A nanobody against ribosomal protein bS6

The surface that the nanobody covered was mostly a face of β-strands, with some neighboring loop and helix, on small ribosomal subunit protein bS6 from Chloroflexota. It mixed hydrophobic side chains with charged ones. All structures and binding changes described here came from computer prediction, and none was measured experimentally.

Target sequence: MSKNRIYELTVLIHPQLEEDARKQLVEQITKMVSVGEGADEQIAVTHWGSRSMAYEIKNSREAYYVYFEGPMDGSKIREVERQFTYNDDILRYLFVRKED

Starting nanobody: DVQLVESGGGLVQPGGSLRLSCAASGRTISKYQNGWFRQAPGKEREFVVAILPTGTTFDAVSLEGRFTISRDNAKNTVYLQINSLRPEDTAVYYCASTRDPRPVQIFGPESADYWGQGTLVTVSS

Backbone model:
């Protein structure tokens, strides 16, 4: 089994996005970062909820924080970041690599 | 009270390396999450690396593994090793410490309790 590194991804979603649409976006993101077909369940998703940001982004000082943790394919991250940049509902995102 | 003092900044050539230090007082750094952020002119302060009390470290993927955090508990000091320096690494570098259970790599600057004054790193073109 090829070793995939553990990553953390934080996504700040615009607070005006409706709950059902937000759920669909979170599911879409999980599939995008998963290491393969059917690997979505290896990604732990934690909803931290709405919180204030240090800076205003896209006319909002608040964001809905969602945290993803698990094995991800590092080679996909650049393309995923590009897709996030074009998504108006995503205010900010951060991929971090976890080291032992 | 807690004080964090960064040092080691300066002018460096592209491709070079630099080690920054963050000396802490008023807090035992090994018991808290510590990290480094940076802020280039006109940009938001952004996450670079962090270290947990357990020794686990996190680094921003966009920085391509060029930044490494470490600590020396006997000196109560946190370090940032910067390798393969590029002009876009020019920024003021800040160390941060938090007792907040929210991880700094997740919540960004909002989770830090204390900041240093910053140390300027300039990478010549």
């Amino acid at each position: 089994m090829s070793k995939n590194r553990i990553y953390e991804l934080t996504v700040l979603i615009h607070p005006q996005l409706e709950e059902d649409a937000r759920k669909q976006l979170v599911e879409q993101i999980t599939k995008m970062v998963s290491v393969g077909e059917g690997a979505d369940e290896q990604i732990a998703v934690t909803h931290w909820g709405s919180r204030s940001m240090a800076y205003e982004i896209k006319n909002s000082r608040e964001a809905y924080y969602v945290y993803f943790e698990g094995p991800m394919d590092g080679s996909k991250i650049r393309e995923v970041e590009r897709q996030f940049t074009y998504n108006d509902d995503i205010l900010r995102y951060l991929f971090v690599r976890k080291e032992d | 009270d807690v004080q964090l003092v960064e040092s080691g900044g300066g002018l460096v050539q592209p491709g070079g390396s630099l080690r920054l230090s963050c000396a802490a007082s008023g807090r035992t750094i090994s018991k808290y999450q510590n990290g480094w952020f940076r802020q280039a002119p006109g940009k938001e302060r952004e996450f670079v690396v962090a270290i947990l009390p357990t020794g686990t470290t996190f680094d921003a993927v966009s920085l391509e593994g060029r930044f490494t955090i470490s600590r020396d508990n006997a000196k109560n000091t946190v370090y940032l090793q910067i390798n393969s320096l590029r002009p876009e690494d020019t920024a003021v570098y800040y160390c941060a410490s938090t007792r907040d259970p929210r991880p700094v790599q997740i919540f960004g600057p909002e989770s830090a309790d204390y900041w240093g004054q910053g140390t300027l790193v300039t990478v010549s073109s």

Numbering runs sequentially along each chain, without an antibody scheme. In the starting model, the binder's framework Phe47 lay against target Leu94 and Val96, and its Glu44 against Tyr55. Binder residues 57, 59 and 61 made backbone hydrogen bonds to target Glu99, Arg97 and Phe95, respectively. Each step mutated the binder and was compared with the parent, the best design up to then. The residues that a mutated position touched are always the target's.

The first step was p.Phe58Thr + p.Phe107Tyr. Phe58 in CDR2 had rested on Glu8 and Lys98, while Phe107 in CDR3 only grazed Arg92. The pair was predicted to be advantageous and became the parent. Thr58 lay against Val96 and Lys98, and Tyr107 packed on Glu8, Leu94 and Val96 while hydrogen bonding to Glu8. Tyrosine plausibly suited this patch, offering a ring to the hydrophobic residues and a hydroxyl to the acid, although neither mutation was tested alone.

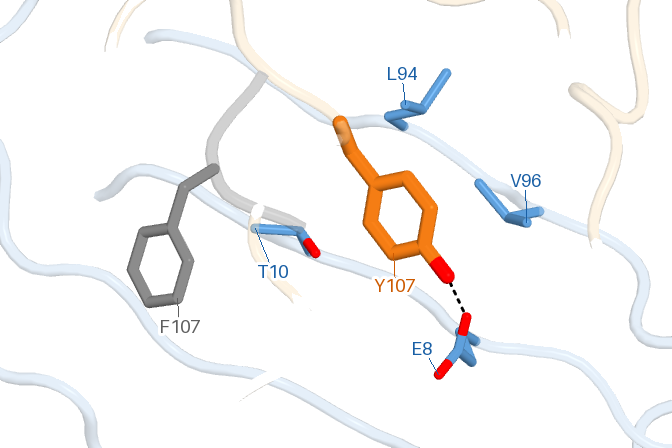
Overlay of p.Phe107Tyr near target Glu8, Leu94 and Val96, with the old side chain gray, the new one orange and target residues blue. In every panel, a dashed line is a polar contact in that particular model; only those that persist from model to model count as bonds in the text.

Next came p.Thr57Asn + p.Tyr107Ser, replacing the CDR2 residue bonded to the Glu99 backbone and the newly placed tyrosine. This variant was predicted to bind worse, and the parent stayed. Asn57 kept the backbone bond, but Ser107 merely brushed Tyr65 and Arg92. The likelier cause was that serine, despite its hydroxyl, was too short to replace the tyrosine.

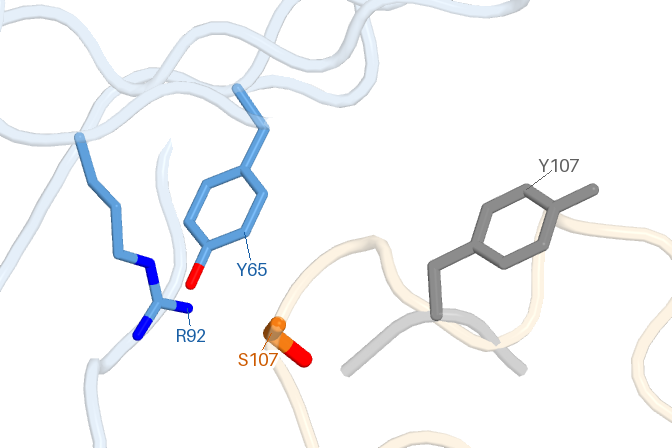
Overlay of p.Tyr107Ser near target Tyr65 and Arg92.

The step p.Thr56Val + p.Asp59Glu altered CDR2, where Thr56 hydrogen bonded to Asp100 and Asp59 held Arg97 through packing, a backbone bond and a salt bridge. A predicted loss ruled it out. Val56, with no hydroxyl, lost the Asp100 bond. Glu59 kept its bonds to Arg97 but packed less and sat near the like charge of Glu99. Either change could have been responsible.

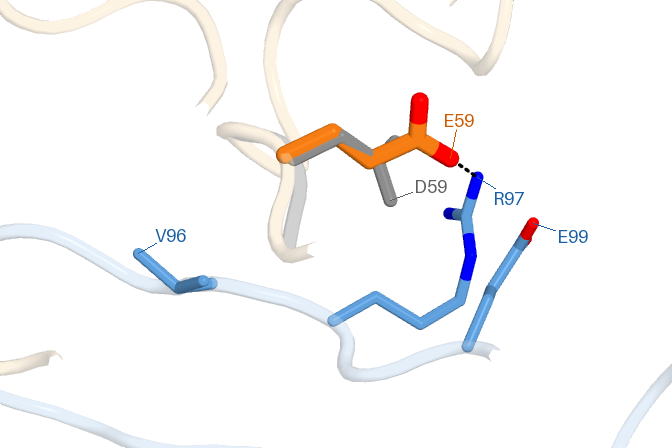
The p.Asp59Glu site with target Val96, Arg97 and Glu99.

In p.Thr56Gly + p.Val104Phe, the same threonine was changed along with a CDR3 valine that lightly touched Glu8 and Trp48. The combination was predicted to be severely damaging and was dropped. The variant could not be placed reliably on the target, so there were no contacts to explain the result.

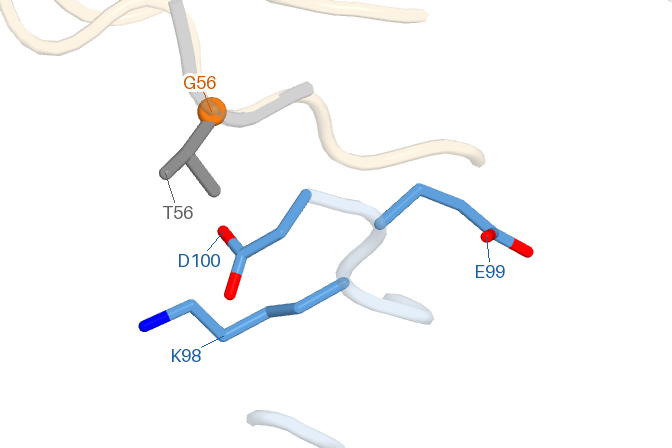
The p.Thr56Gly variant laid onto the parent's pose, near target Lys98, Glu99 and Asp100.

The Arg97 partner was revisited in p.Asp59Glu + p.Pro109Asp, together with a CDR3 proline that skimmed Ala54 and Arg92. These mutations were predicted to be tolerated, with no clear change, so the parent remained. Glu59 again bridged to Arg97, and Asp109 hardly reached Ala54. Binder Tyr107 lost its contacts with Glu8 and Val96, perhaps offset by a new salt bridge from binder Glu44 to Arg92 and by binder Arg102 settling on Trp48.

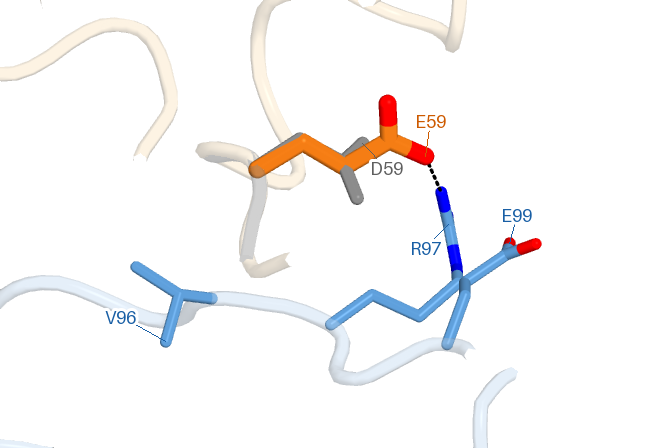
The p.Asp59Glu site beside target Val96, Arg97 and Glu99.

The mutation p.Gly108Phe replaced a CDR3 glycine that had no lasting contact with the target. It was computed to be favorable and was carried forward. The ring packed on Thr10, Leu12, Arg92 and Leu94, and nearby binder Glu110 gained contact with Met53 and a hydrogen bond to the Ala54 backbone. Phenylalanine probably covered a largely nonpolar patch that glycine had left bare.

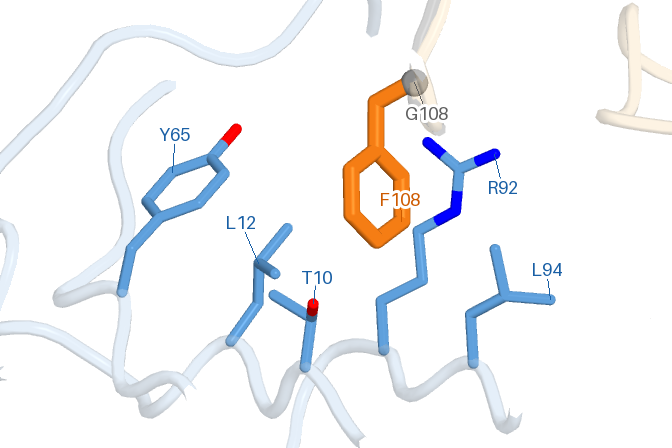
The p.Gly108Phe site with target Thr10, Leu12, Arg92 and Leu94.

Then p.Tyr107Pro exchanged the side chain spanning Glu8, Leu94 and Val96. The variant was predicted to bind worse and was set aside. Proline made only glancing contact with Thr10 and Leu94, and binder Glu110 lost its bond to Ala54. Like serine, it apparently lacked the reach this position needed.

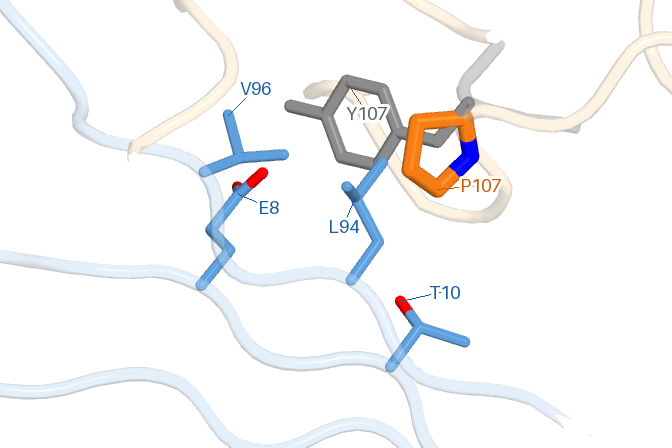
The p.Tyr107Pro site with target Glu8, Leu94 and Val96.

Further along CDR3, p.Ser111Phe changed a serine that just reached Arg51. This gave a predicted gain and a new parent. Phe111 packed against Trp48, Arg51 and Tyr65. Aromatic rings associate well with one another and with arginine's flat guanidinium group, which may explain why this cluster suited phenylalanine.

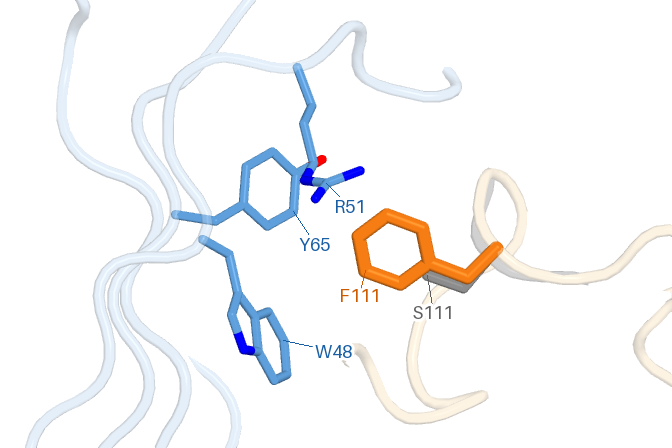
The p.Ser111Phe site with target Trp48, Arg51 and Tyr65.

With p.Glu110Lys, the charge was reversed on a residue that packed on Met53, Ala54 and Tyr65 and hydrogen bonded to Tyr65 and the Ala54 backbone. The reversal was computed to be unfavorable and was not kept. Lys110 only grazed Ser52, Met53 and Ala54, and binder Phe108 and Pro109 lost contact with Arg92 and Ala54, respectively. Lysine's charged amine cannot accept hydrogen bonds as a carboxylate does, which probably loosened this stretch despite new salt bridges elsewhere.

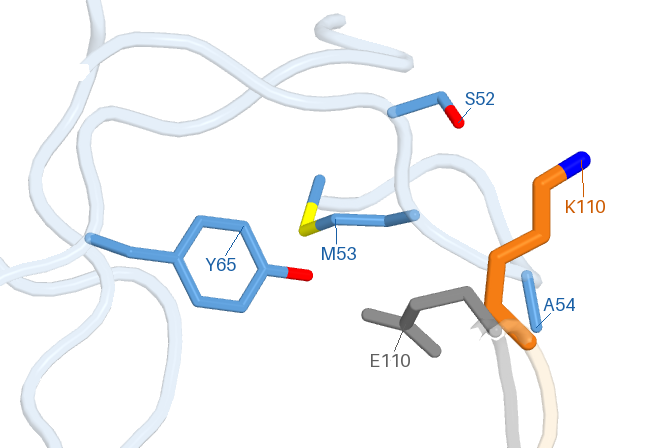
The p.Glu110Lys site with target Met53, Ala54 and Tyr65.

The step p.Thr57Ala + p.Val104Pro involved the backbone partner of Glu99 and a valine that by then rested on Trp48. It was predicted to bind better and became the parent. Ala57 kept the backbone bond and also packed on Glu99, while Pro104 stayed on Trp48. Binder Gln105 gained hydrogen bonds to Glu8 and Tyr67. Proline may have stiffened the loop in a shape that positioned the glutamine, but the two mutations could not be credited separately.

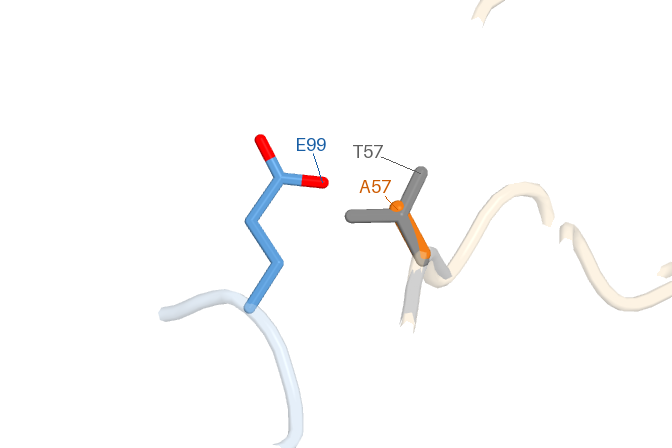
The p.Thr57Ala site with target Glu99.

In p.Tyr107Phe + p.Phe108Ile, the mutations fell on the adjacent rings covering Glu8, Leu94 and Val96 and the patch around Thr10 and Leu12. The predicted loss was large, and the parent stood. Phe107 had no stable contact, Ile108 touched Tyr65 instead of the old patch, and binder Pro104, Pro109 and Glu110 also lost interactions. Removing a hydroxyl and swapping a flat ring for a branched chain seemed, together, to unseat much of CDR3.

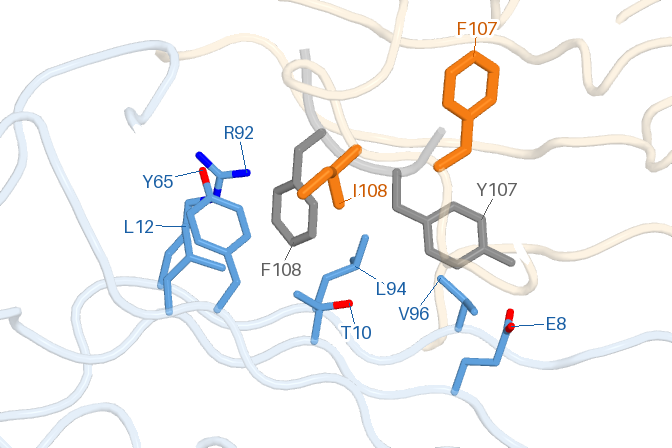
The p.Tyr107Phe + p.Phe108Ile sites with target Glu8, Thr10, Leu12, Tyr65 and Leu94.

Next, p.Pro109His replaced the proline lying against Ala54. It was predicted to be damaging and was discarded. Histidine still touched Ala54, but binder Glu110 no longer packed on Tyr65. These small shifts did not clearly explain the result, especially as aspartate here had been tolerated in an earlier pair.

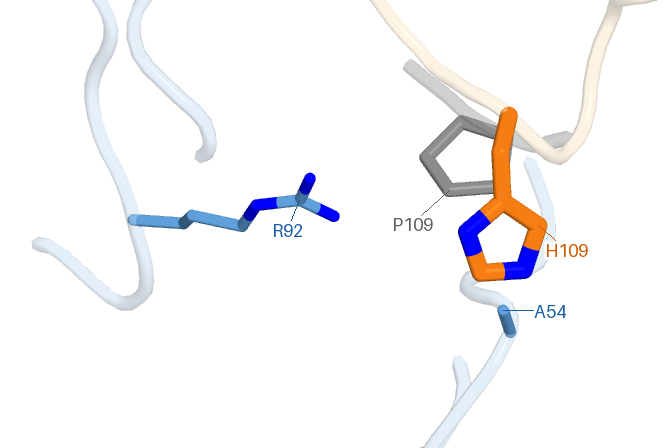
The p.Pro109His site with target Ala54 and Arg92.

The mutation p.Gln105Leu removed the CDR3 amide bonded to Glu8 and Tyr67. Binding was predicted to worsen, so glutamine stayed. Leu105 packed on Trp48 instead, and the added nonpolar contact apparently did not repay the lost hydrogen bonds.

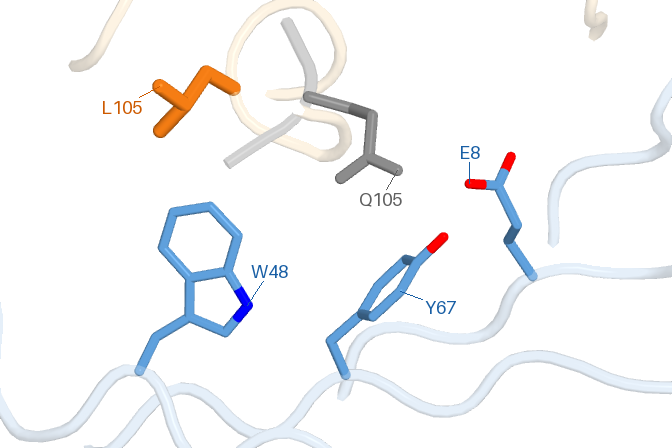
The p.Gln105Leu site with target Glu8, Trp48 and Tyr67.

Back in CDR2, p.Asp59Asn neutralized the acid paired with Arg97. It was predicted to be tolerated, leaving binding about level and the parent in place. Asn59 lost the salt bridge, kept the backbone bond and gained a hydrogen bond to Glu99. Between a positive and a negative target residue, an amide seemed to serve about as well as an acid.

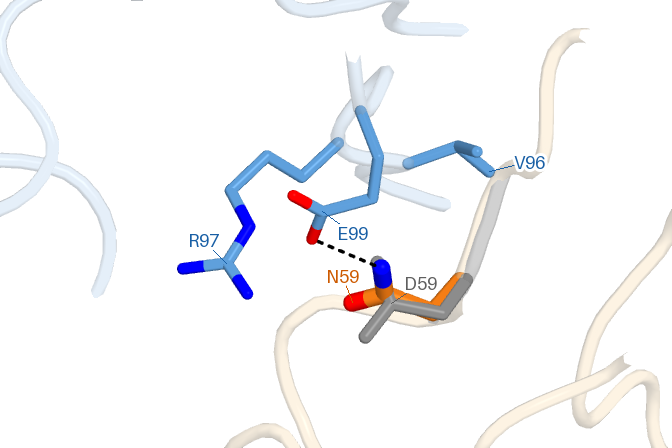
The p.Asp59Asn site with target Arg97 and Glu99.

Beside it, p.Thr58Leu enlarged the residue resting on Val96 and Lys98. This was computed to be unfavorable and was not adopted. Leucine had the same partners, but binder Gln105 lost its hold on Tyr67. The extra bulk may have disturbed CDR3 indirectly.

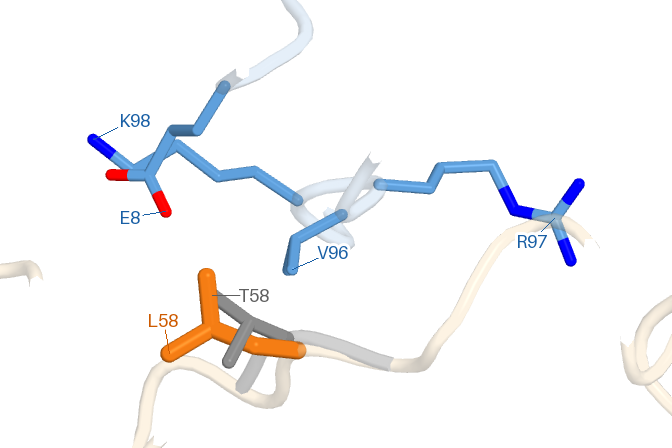
The p.Thr58Leu site with target Glu8, Val96 and Lys98.

The step p.Thr56Asn + p.Pro104Phe changed a threonine that now only skimmed Lys98 and Glu99, and the proline on Trp48. The variant was predicted to bind far worse and was rejected. Asn56 scarcely touched Glu99. Phe104 packed on Trp48 and Tyr67, while binder Gln105 lost its bonds to Glu8 and Tyr67, suggesting that the ring displaced it. Both variants with Phe104 fared very poorly, though both also changed position 56.

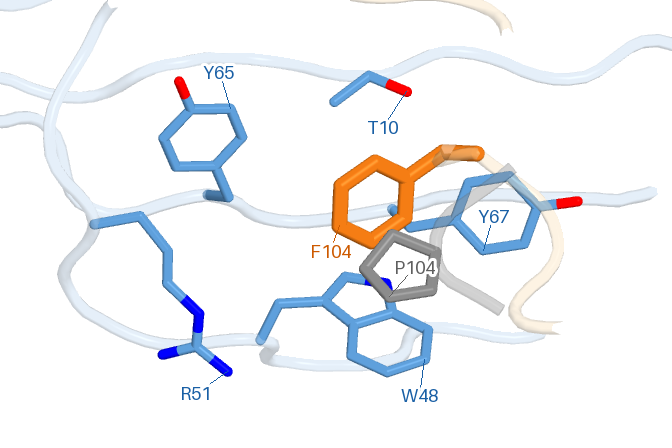
The p.Pro104Phe site with target Trp48 and Tyr67.

In p.Phe108His + p.Phe111Tyr, more polar rings replaced those on the Thr10 and Leu12 patch and the Trp48 cluster. A predicted loss left the parent unchanged. Tyr111 kept the same partners. His108 hydrogen bonded to Thr10 and Arg92 but left Leu12 and Leu94, and binder Gln105 again lost its bonds. The new polar contacts probably did not make up for these losses.

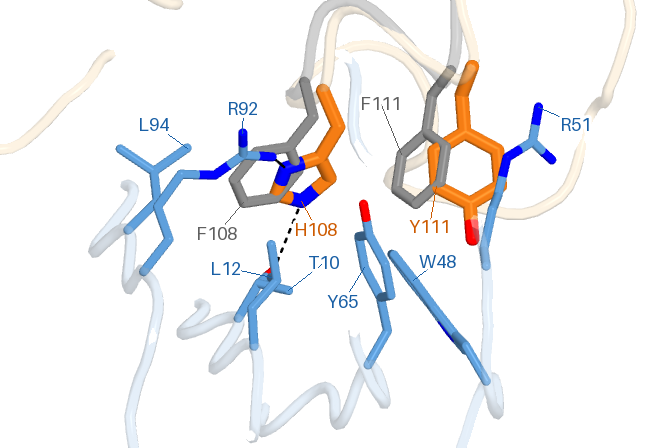
The p.Phe108His + p.Phe111Tyr sites with target Thr10, Leu12, Trp48, Arg51 and Leu94.

The best design overall carried p.Thr57Ala + p.Phe58Thr + p.Val104Pro + p.Phe107Tyr + p.Gly108Phe + p.Ser111Phe. It was predicted to bind far better than the starting nanobody, with a confidently modelled interface.

Final nanobody: DVQLVESGGGLVQPGGSLRLSCAASGRTISKYQNGWFRQAPGKEREFVVAILPTGTATDAVSLEGRFTISRDNAKNTVYLQINSLRPEDTAVYYCASTRDPRPPQIYFPEFADYWGQGTLVTVSS

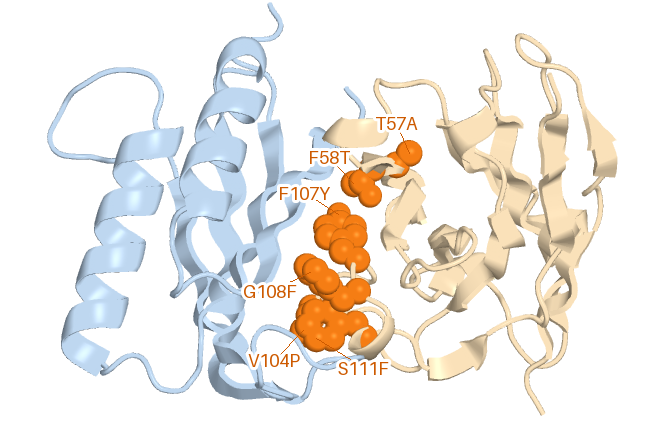
The final complex, with the target pale blue, the binder pale orange and side chains that differ from the start as orange spheres.

The predictions favored a binder that kept its backbone bonds along target Phe95 to Glu99, with framework Phe47 and Val61 supplying hydrophobic packing. In CDR2 they favored small side chains at 57 and 58, and accepted aspartate or asparagine at 59. In CDR3 they favored tyrosine at 107 for Glu8, Leu94 and Val96, phenylalanine at 108 for Thr10, Leu12 and Leu94, and phenylalanine at 111 for Trp48, Arg51 and Tyr65. Around those rings, they preferred proline at 104 and 109 and hydrogen-bonding partners in Gln105 and Glu110. The changes to avoid were leucine at 58 or 105, histidine at 109, lysine at 110 and shortening 107. On the weaker evidence of paired mutations, the predictions also disfavored bulk at 104 and replacing Thr56 or Phe108.